Nanobody mutations against a Paenibacillus DUF5348 protein

An arginine stood out on one strand of the target, a positive charge on a surface it shared with three aspartates and a few hydrophobic side chains. The target was a DUF5348 domain-containing protein from Paenibacillus, possibly just one domain of it, and the binder was a nanobody. All structures and outcomes here came from model predictions, and none was measured in an experiment.

Target sequence: MLTMGNSMSYDAGLDRWIVDLGDGSDYPLHCGDSISIFITNTFIRFRIEYDREWHICIGNVKFNLRKQARYTVRM

Starting nanobody: QVQLQESGGGLVQAGGSLRLSCAASGTTISKKTMGWYRQAPGKERELVAGIYSNGYTDYADSVKSRFTISRDNAKNTVYLQMNSLKPEDTAVYYCAARVPGLPNTYYWGQGTQVTVSS

Predicted starting complex, target first:
């Protein structure tokens, strides 16, 4: 099944995860935003948060994103 | 093709103000994440202020409330208003434009020197 999404990457200069919107514009993620991230074969909805560093959450469970990775996401 | 030209730097006494300008050519800044960075002698380049395509802004803690980033889309120019300047603000200030779709990739200006004397 072909899925479409936007590219999300970490910008070290801004210390921020940024979603590229495909029209040359971008969306900077903020603490508390929800985002769906493509993991293996499906999109999973996380909340992104900042506490000394960025992390994503499902409920009370935290996960780290890899800063060198590019993720496929839906807003 | 993309060029960023900073201006407005100079020598100023502590407590004074300066306004830096960054005129862009070869691209339209209204859709771009833009930033001001600075580098003092012997130090790494650091973010001072950023302005995103959606209008949100970021500031380094050391300049928060004293510096303001803004943009004028009609003039294709980004500004940094610097108030209550301190000697520790002395640095070369660089304008930067984020390249959409390429992680950690920027166009850079040549820089403008800001020197704050006591």
């Amino acid at each position: 099944m072909l899925t479409m999404g936007n590219s999300m990457s970490y910008d070290a200069g801004l210390d921020r995860w940024i979603v590229d919107l495909g029209d040359g514009s971008d969306y900077p993620l903020h603490c508390g935003d929800s985002i769906s991230i493509f993991i293996t074969n499906t999109f999973i909805r996380f909340r992104i948060e900042y506490d000394r560093e960025w992390h994503i959450c499902i409920g009370n469970v935290k996960f780290n994103l890899r800063k060198q990775a590019r993720y496929t996401v839906r807003m | 093709q993309v060029q960023l030209q900073e201006s407005g730097g100079g020598l100023v006494q502590a407590g004074g103000s300066l306004r830096l300008s960054c005129a862009a050519s070869g691209t339209t800044i209204s859709k771009k994440t833009m930033g001001w960075y600075r580098q003092a002698p012997g130090k790494e380049r650091e973010l001072v202020a950023g302005i995103y395509s959606n209008g949100y802004t970021d500031y380094a803690d050391s300049v928060k409330s004293r510096f303001t980033i803004s943009r004028d889309n009609a003039k294709n120019t980004v500004y940094l208003q610097m108030n209550s300047l301190k000697p520790e603000d002395t640095a070369v200030y660089y304008c930067a434009a984020r390249v959409p779709g390429l992680p950690n990739t920027y166009y850079w200006g040549q820089g403008t020197q800001v020197t704050v004397s006591s």

Residues were numbered sequentially along each chain, without an antibody numbering scheme. The target's arginine was Arg16, and its aspartates were Asp11, Asp20 and Asp26. Each design was compared with its parent sequence, the best one up to that point.

The first design carried P100T in the binder's CDR3, where the proline had rested against the target's Gly24. Predicted binding was essentially unchanged, and the parent stayed. Threonine touched Asp20 and hydrogen-bonded to the Gly24 backbone, while the binder's Asn104 lost its bond to the target's Tyr10 backbone, perhaps an even trade.

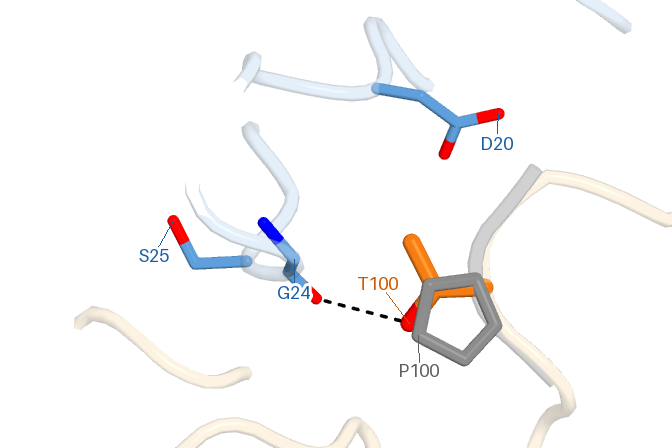
P100T near the target's Asp20, Gly24 and Ser25, with the old side chain gray, the new one orange and target residues blue. These views use one predicted model apiece and draw its polar contacts as dashes; a bond that most other predictions lack is treated as absent in the text.

Y52M replaced a CDR2 tyrosine that lay against the target's Leu14, Arg16 and Pro28 and hydrogen-bonded to Arg16. The design scored far below the parent. No reliable pose emerged, suggesting that a flexible chain could not stand in for the broad ring and its hydroxyl.

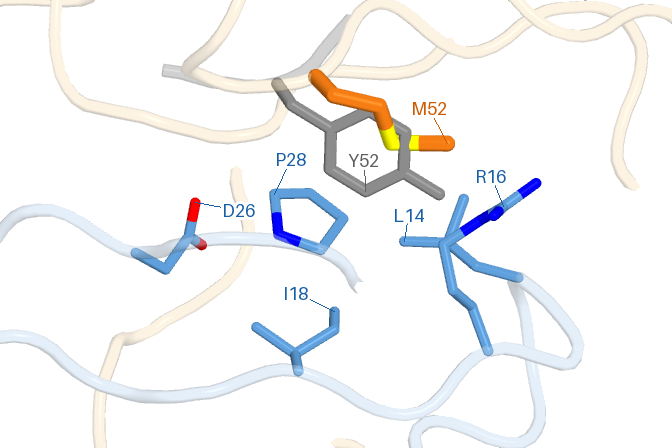
Y52M with the target's Leu14, Arg16 and Pro28.

In CDR3, R98K changed an arginine that formed salt bridges with all three target aspartates and touched Ile18. The predicted effect was negative. Lysine still touched Asp11 and Ile18 but bridged only to Asp26, and the binder's Thr33 and Ser53 lost hydrogen bonds to that aspartate. A single amino group probably could not span the acidic cluster as arginine's wide guanidinium did.

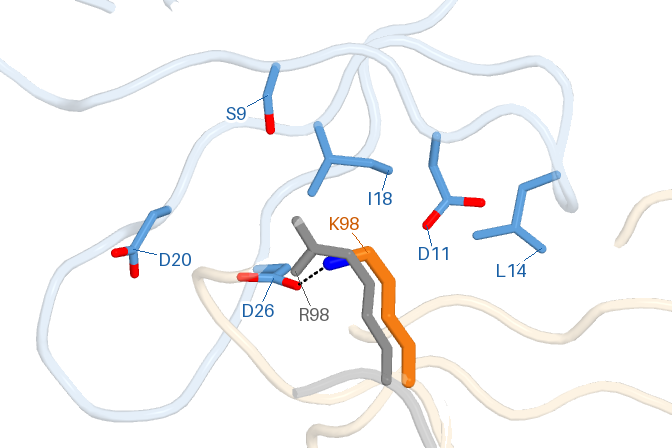
R98K among the target's Asp11, Ile18, Asp20 and Asp26.

T33I removed the CDR1 hydroxyl that hydrogen-bonded to the target's Asp26. This mutation was expected to hurt. Isoleucine reached the target's Leu14 and Ile18, but the binder's Ser53 also lost a bond to Asp26, and the added hydrophobic contact apparently did not repay the polar losses.

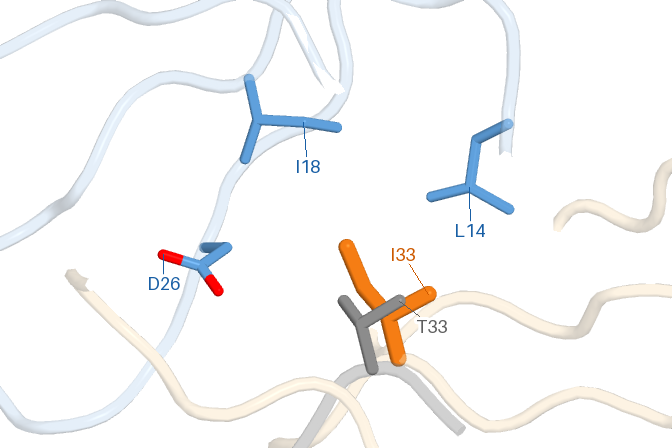
T33I with the target's Leu14, Ile18 and Asp26.

P100N again replaced the proline beside the target's Gly24. It scored about level with the parent, which was retained. Asparagine made the same trade as threonine, gaining a bond to the Gly24 backbone while the binder's Asn104 lost one, so this position seemed tolerant of small polar residues.

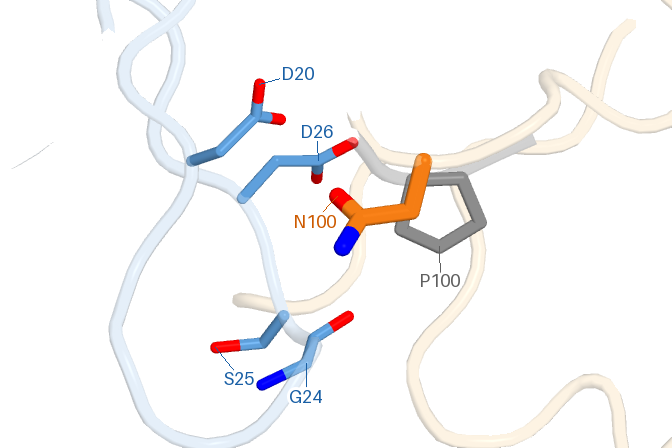
P100N near the target's Asp20, Gly24 and Asp26.

D58S took away the CDR2 aspartate that formed a salt bridge with the target's Arg16. Predicted binding was weaker. Serine, short and uncharged, held no lasting contact with the target, which pointed to the missing charge pair as the cause.

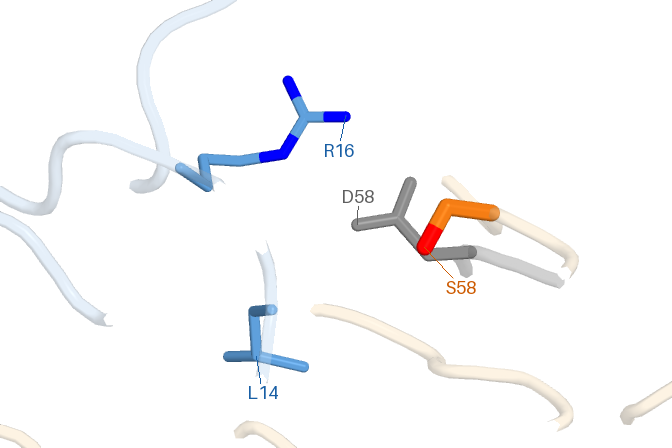
D58S with the target's Leu14 and Arg16.

L102A shortened a CDR3 leucine that only grazed the target's Arg70. The predicted effect was neutral, leaving the parent in place. Alanine made no consistent contact, and the leucine had presumably contributed little.

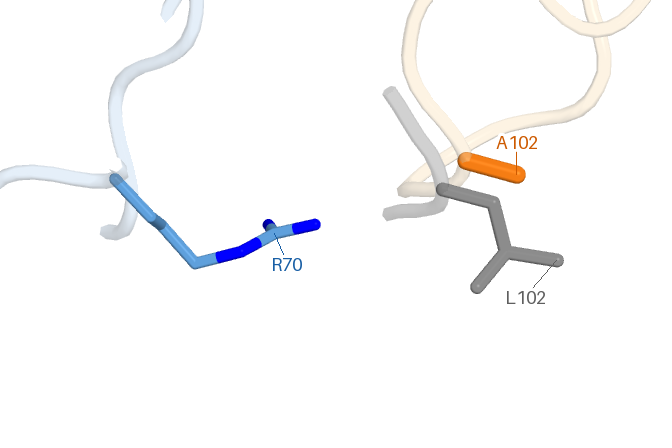
L102A beside the target's Arg70.

Y52N put a small amide in place of the tyrosine covering the target's Leu14, Arg16 and Pro28. Predicted binding was much weaker, and the complex could not be placed with confidence. Neither methionine's hydrophobicity nor asparagine's polarity sufficed, so the site probably needed the ring's shape, its hydroxyl or both.

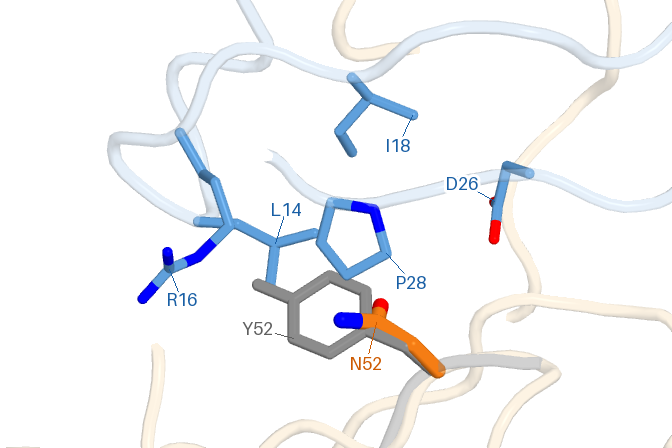
Y52N, laid onto the earlier design's pose, with the target's Leu14, Arg16 and Pro28.

N104E altered the CDR3 asparagine that hydrogen-bonded to the backbone of the target's Tyr10 and Ala12. The design scored below the parent. Glutamate kept only the Ala12 bond, and the binder's Pro103 came away from the target's Ser9. A longer, negative side chain may have sat poorly near the target's Asp11.

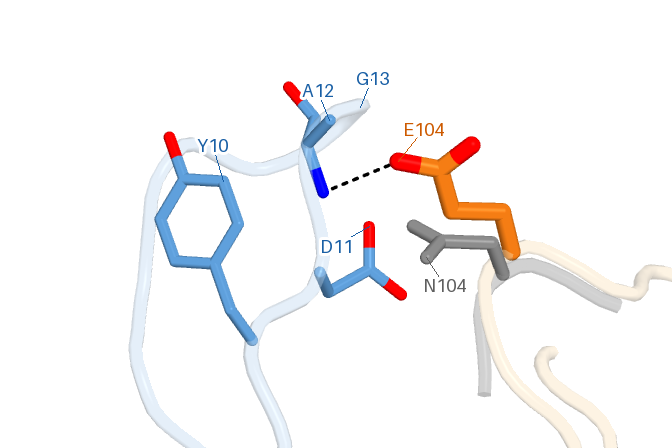
N104E with the target's Tyr10, Asp11 and Ala12.

N54D added a charge to a CDR2 residue that leaned on the target's Pro28. The predicted effect was positive, and this design became the parent sequence. Aspartate kept the proline contact and gained a hydrogen bond to the target's His30, plausibly because a carboxylate is a good acceptor for a histidine's ring NH.

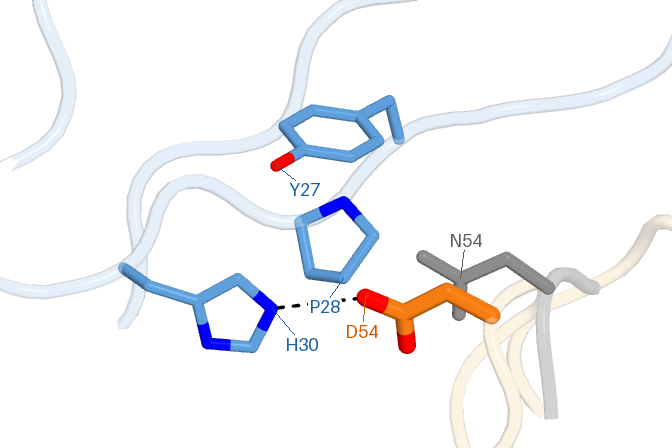
N54D with the target's Tyr27, Pro28 and His30.

Next door, S53H replaced a serine hydrogen-bonded to both the backbone and side chain of the target's Asp26. It was expected to hurt badly. Histidine kept the backbone bond and touched Ser25, but the binder's Asp54 lost Pro28 and His30, and its Tyr52 lost the bond to Arg16. The bulky ring likely displaced CDR2.

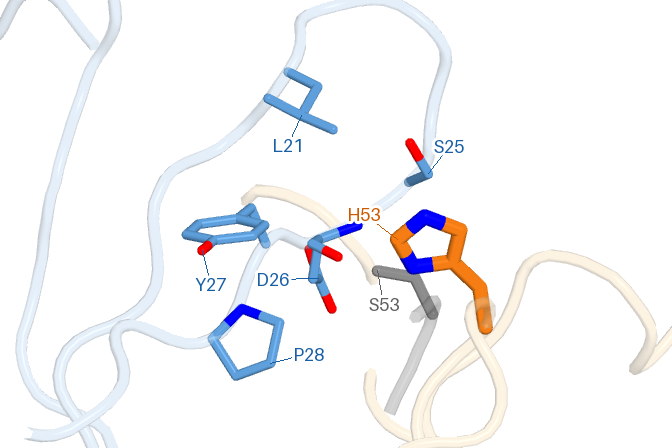
S53H with the target's Ser25, Asp26 and Pro28.

D58N swapped the aspartate paired with the target's Arg16 for its neutral amide. Predicted binding was far weaker. Asparagine merely brushed the target's Leu14, and since its shape was nearly the same, the charge appeared to be what mattered.

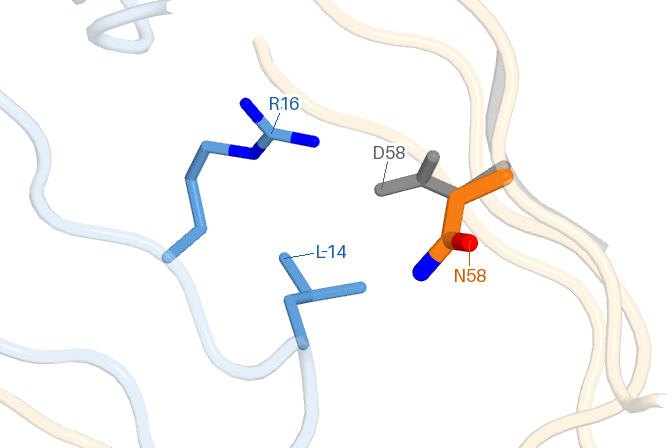
D58N near the target's Leu14 and Arg16.

D58F put an aromatic ring in place of that same salt-bridging aspartate. The predicted effect was strongly negative, with no dependable pose. Rings can stack against arginine, but here that apparently offered no substitute for an opposite charge.

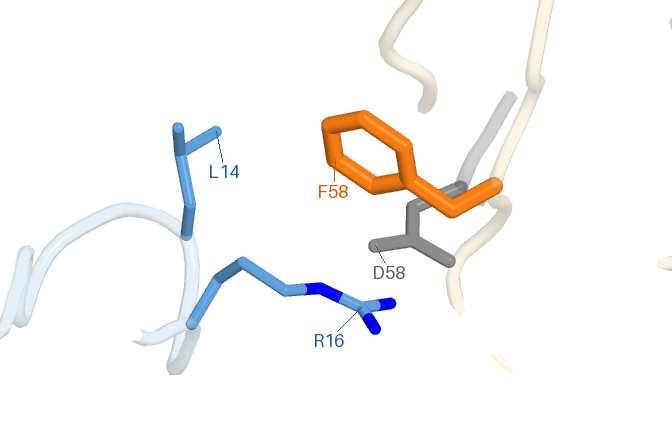
D58F beside the target's Leu14 and Arg16.

With D58L, the partner of the target's Arg16 became a branched hydrocarbon. This design fell far below the parent and also lacked a trustworthy pose. Despite the target's nearby Leu14, hydrophobic residues did not seem to suit the position, and all four uncharged replacements had lowered predicted binding.

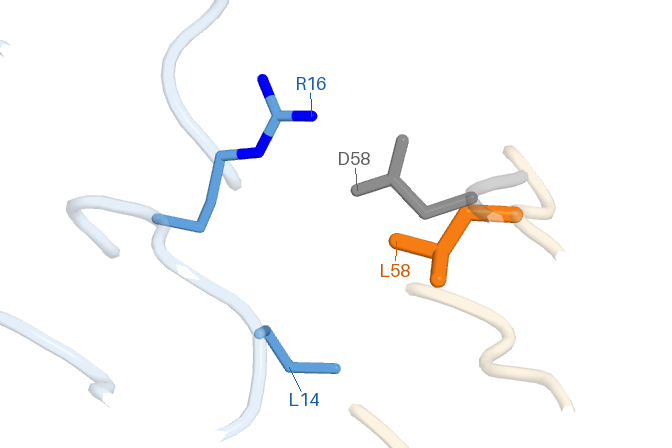
D58L with the target's Leu14 and Arg16.

T33V exchanged the hydroxyl bonded to the target's Asp26 for a methyl group. Predicted binding was much weaker. Valine hardly reached Leu14 or Asp26, the binder's Ser53 lost a bond to Asp26, and its Arg98 and Gly101 let go of the target's Asp20. Because valine matches threonine in shape, the hydroxyl probably helped organize this polar network.

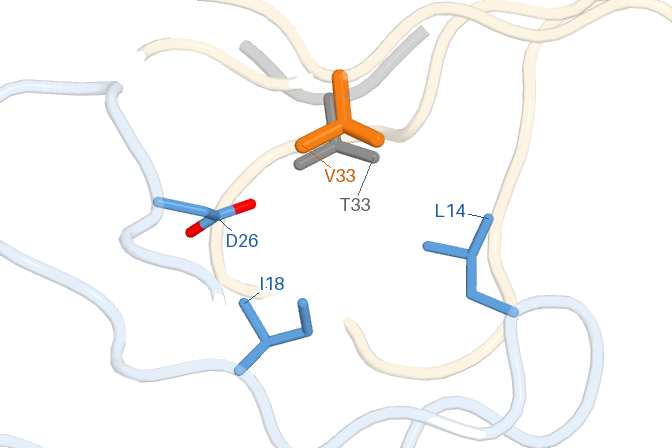
T33V near the target's Leu14, Ile18 and Asp26.

D54H replaced the aspartate that touched the target's Pro28 and bonded to His30. The mutation was expected to hurt. Histidine gave up both contacts and only skimmed Asp26 and Tyr27, while the binder's Tyr52 lost its hold on Arg16. A small acceptor seemed to fit better than a ring.

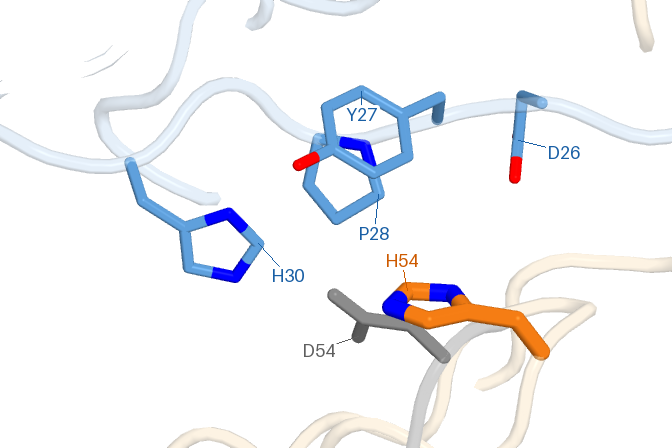
D54H with the target's Asp26, Tyr27, Pro28 and His30.

S53T added a methyl group to the serine that bonded twice to the target's Asp26. It scored above the parent and was carried forward alongside N54D. Threonine kept the backbone bond and pressed against Asp26 instead of bonding to its side chain, while the binder's Asn104 lost its Tyr10 bond. The contacts did not clearly explain the gain, though a methyl may have filled space too tight for histidine.

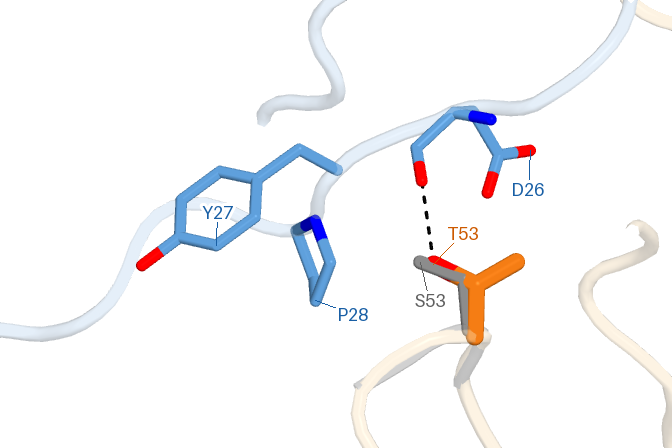
S53T with the target's Asp26, Tyr27 and Pro28.

R98K was then made in this newer parent, again replacing the arginine that bridged three target aspartates. The predicted effect was strongly negative. Lysine bridged only to Asp26, the binder's Thr33 lost its bond there, and its Gly101 backbone switched from Asp20 to Asp26. Positive charge alone appeared insufficient in either background.

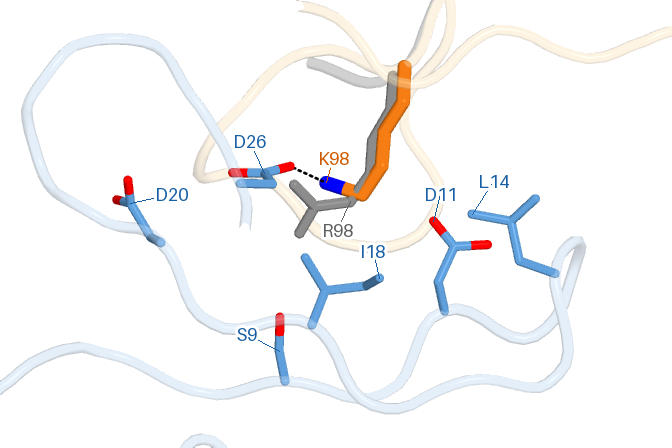
R98K in the newer parent, with the target's Asp11, Asp20 and Asp26.

P103L replaced a CDR3 proline that sat against the target's Ser9 and Arg70. Predicted binding was stronger, and the mutation was kept. Leucine made only glancing contact with Ser9, Gln68 and Arg70, but the binder's Lys32 gained a hydrogen bond to the target's Gly24 backbone. The benefit may have been indirect, with the loops settling differently once the proline was gone.

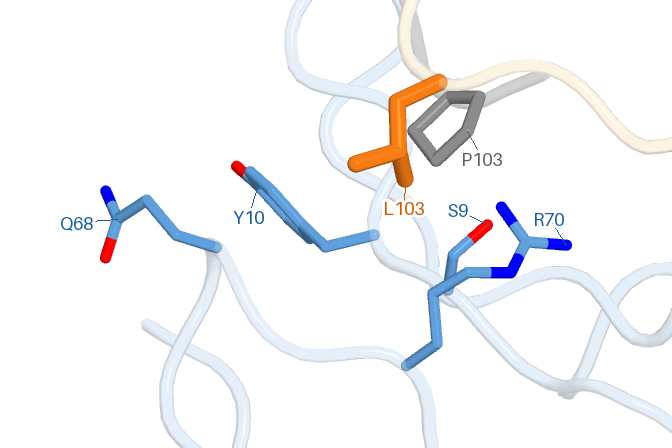
P103L with the target's Ser9, Gln68 and Arg70.

That design, combining S53T, N54D and P103L, was the best overall. It scored far above the starting nanobody, and its interface was predicted with confidence.

Final nanobody: QVQLQESGGGLVQAGGSLRLSCAASGTTISKKTMGWYRQAPGKERELVAGIYTDGYTDYADSVKSRFTISRDNAKNTVYLQMNSLKPEDTAVYYCAARVPGLLNTYYWGQGTQVTVSS

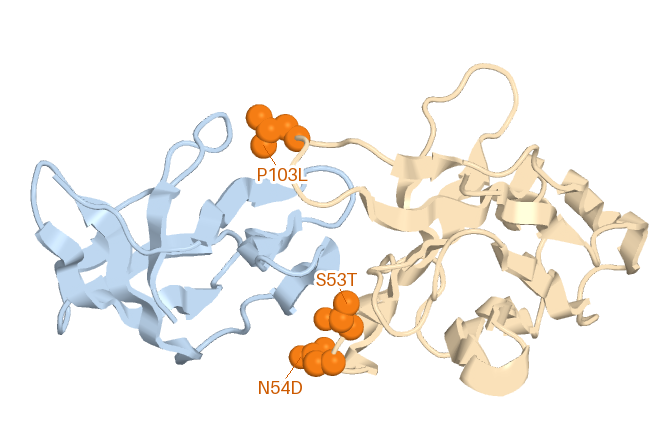
The final complex, with the target pale blue, the binder pale orange and side chains that differ from the start as orange spheres.

The predictions favored a binder that answered the target's charges precisely. Arg16 called for an aspartate at binder position 58 and a tyrosine at 52, which also covered the target's Leu14 and Pro28. The target's three aspartates called for arginine at binder position 98, supported by the hydroxyl of Thr33 at Asp26. Elsewhere on the binder, threonine was preferred at 53, aspartate at 54 facing the target's His30, and leucine over proline at 103, while 100 and 102 tolerated the changes tried. The choices to avoid, by these predictions, were uncharged residues at 58, loss of the tyrosine at 52, lysine at 98, hydrophobic replacements at 33, histidine at 53 or 54, and glutamate at 104.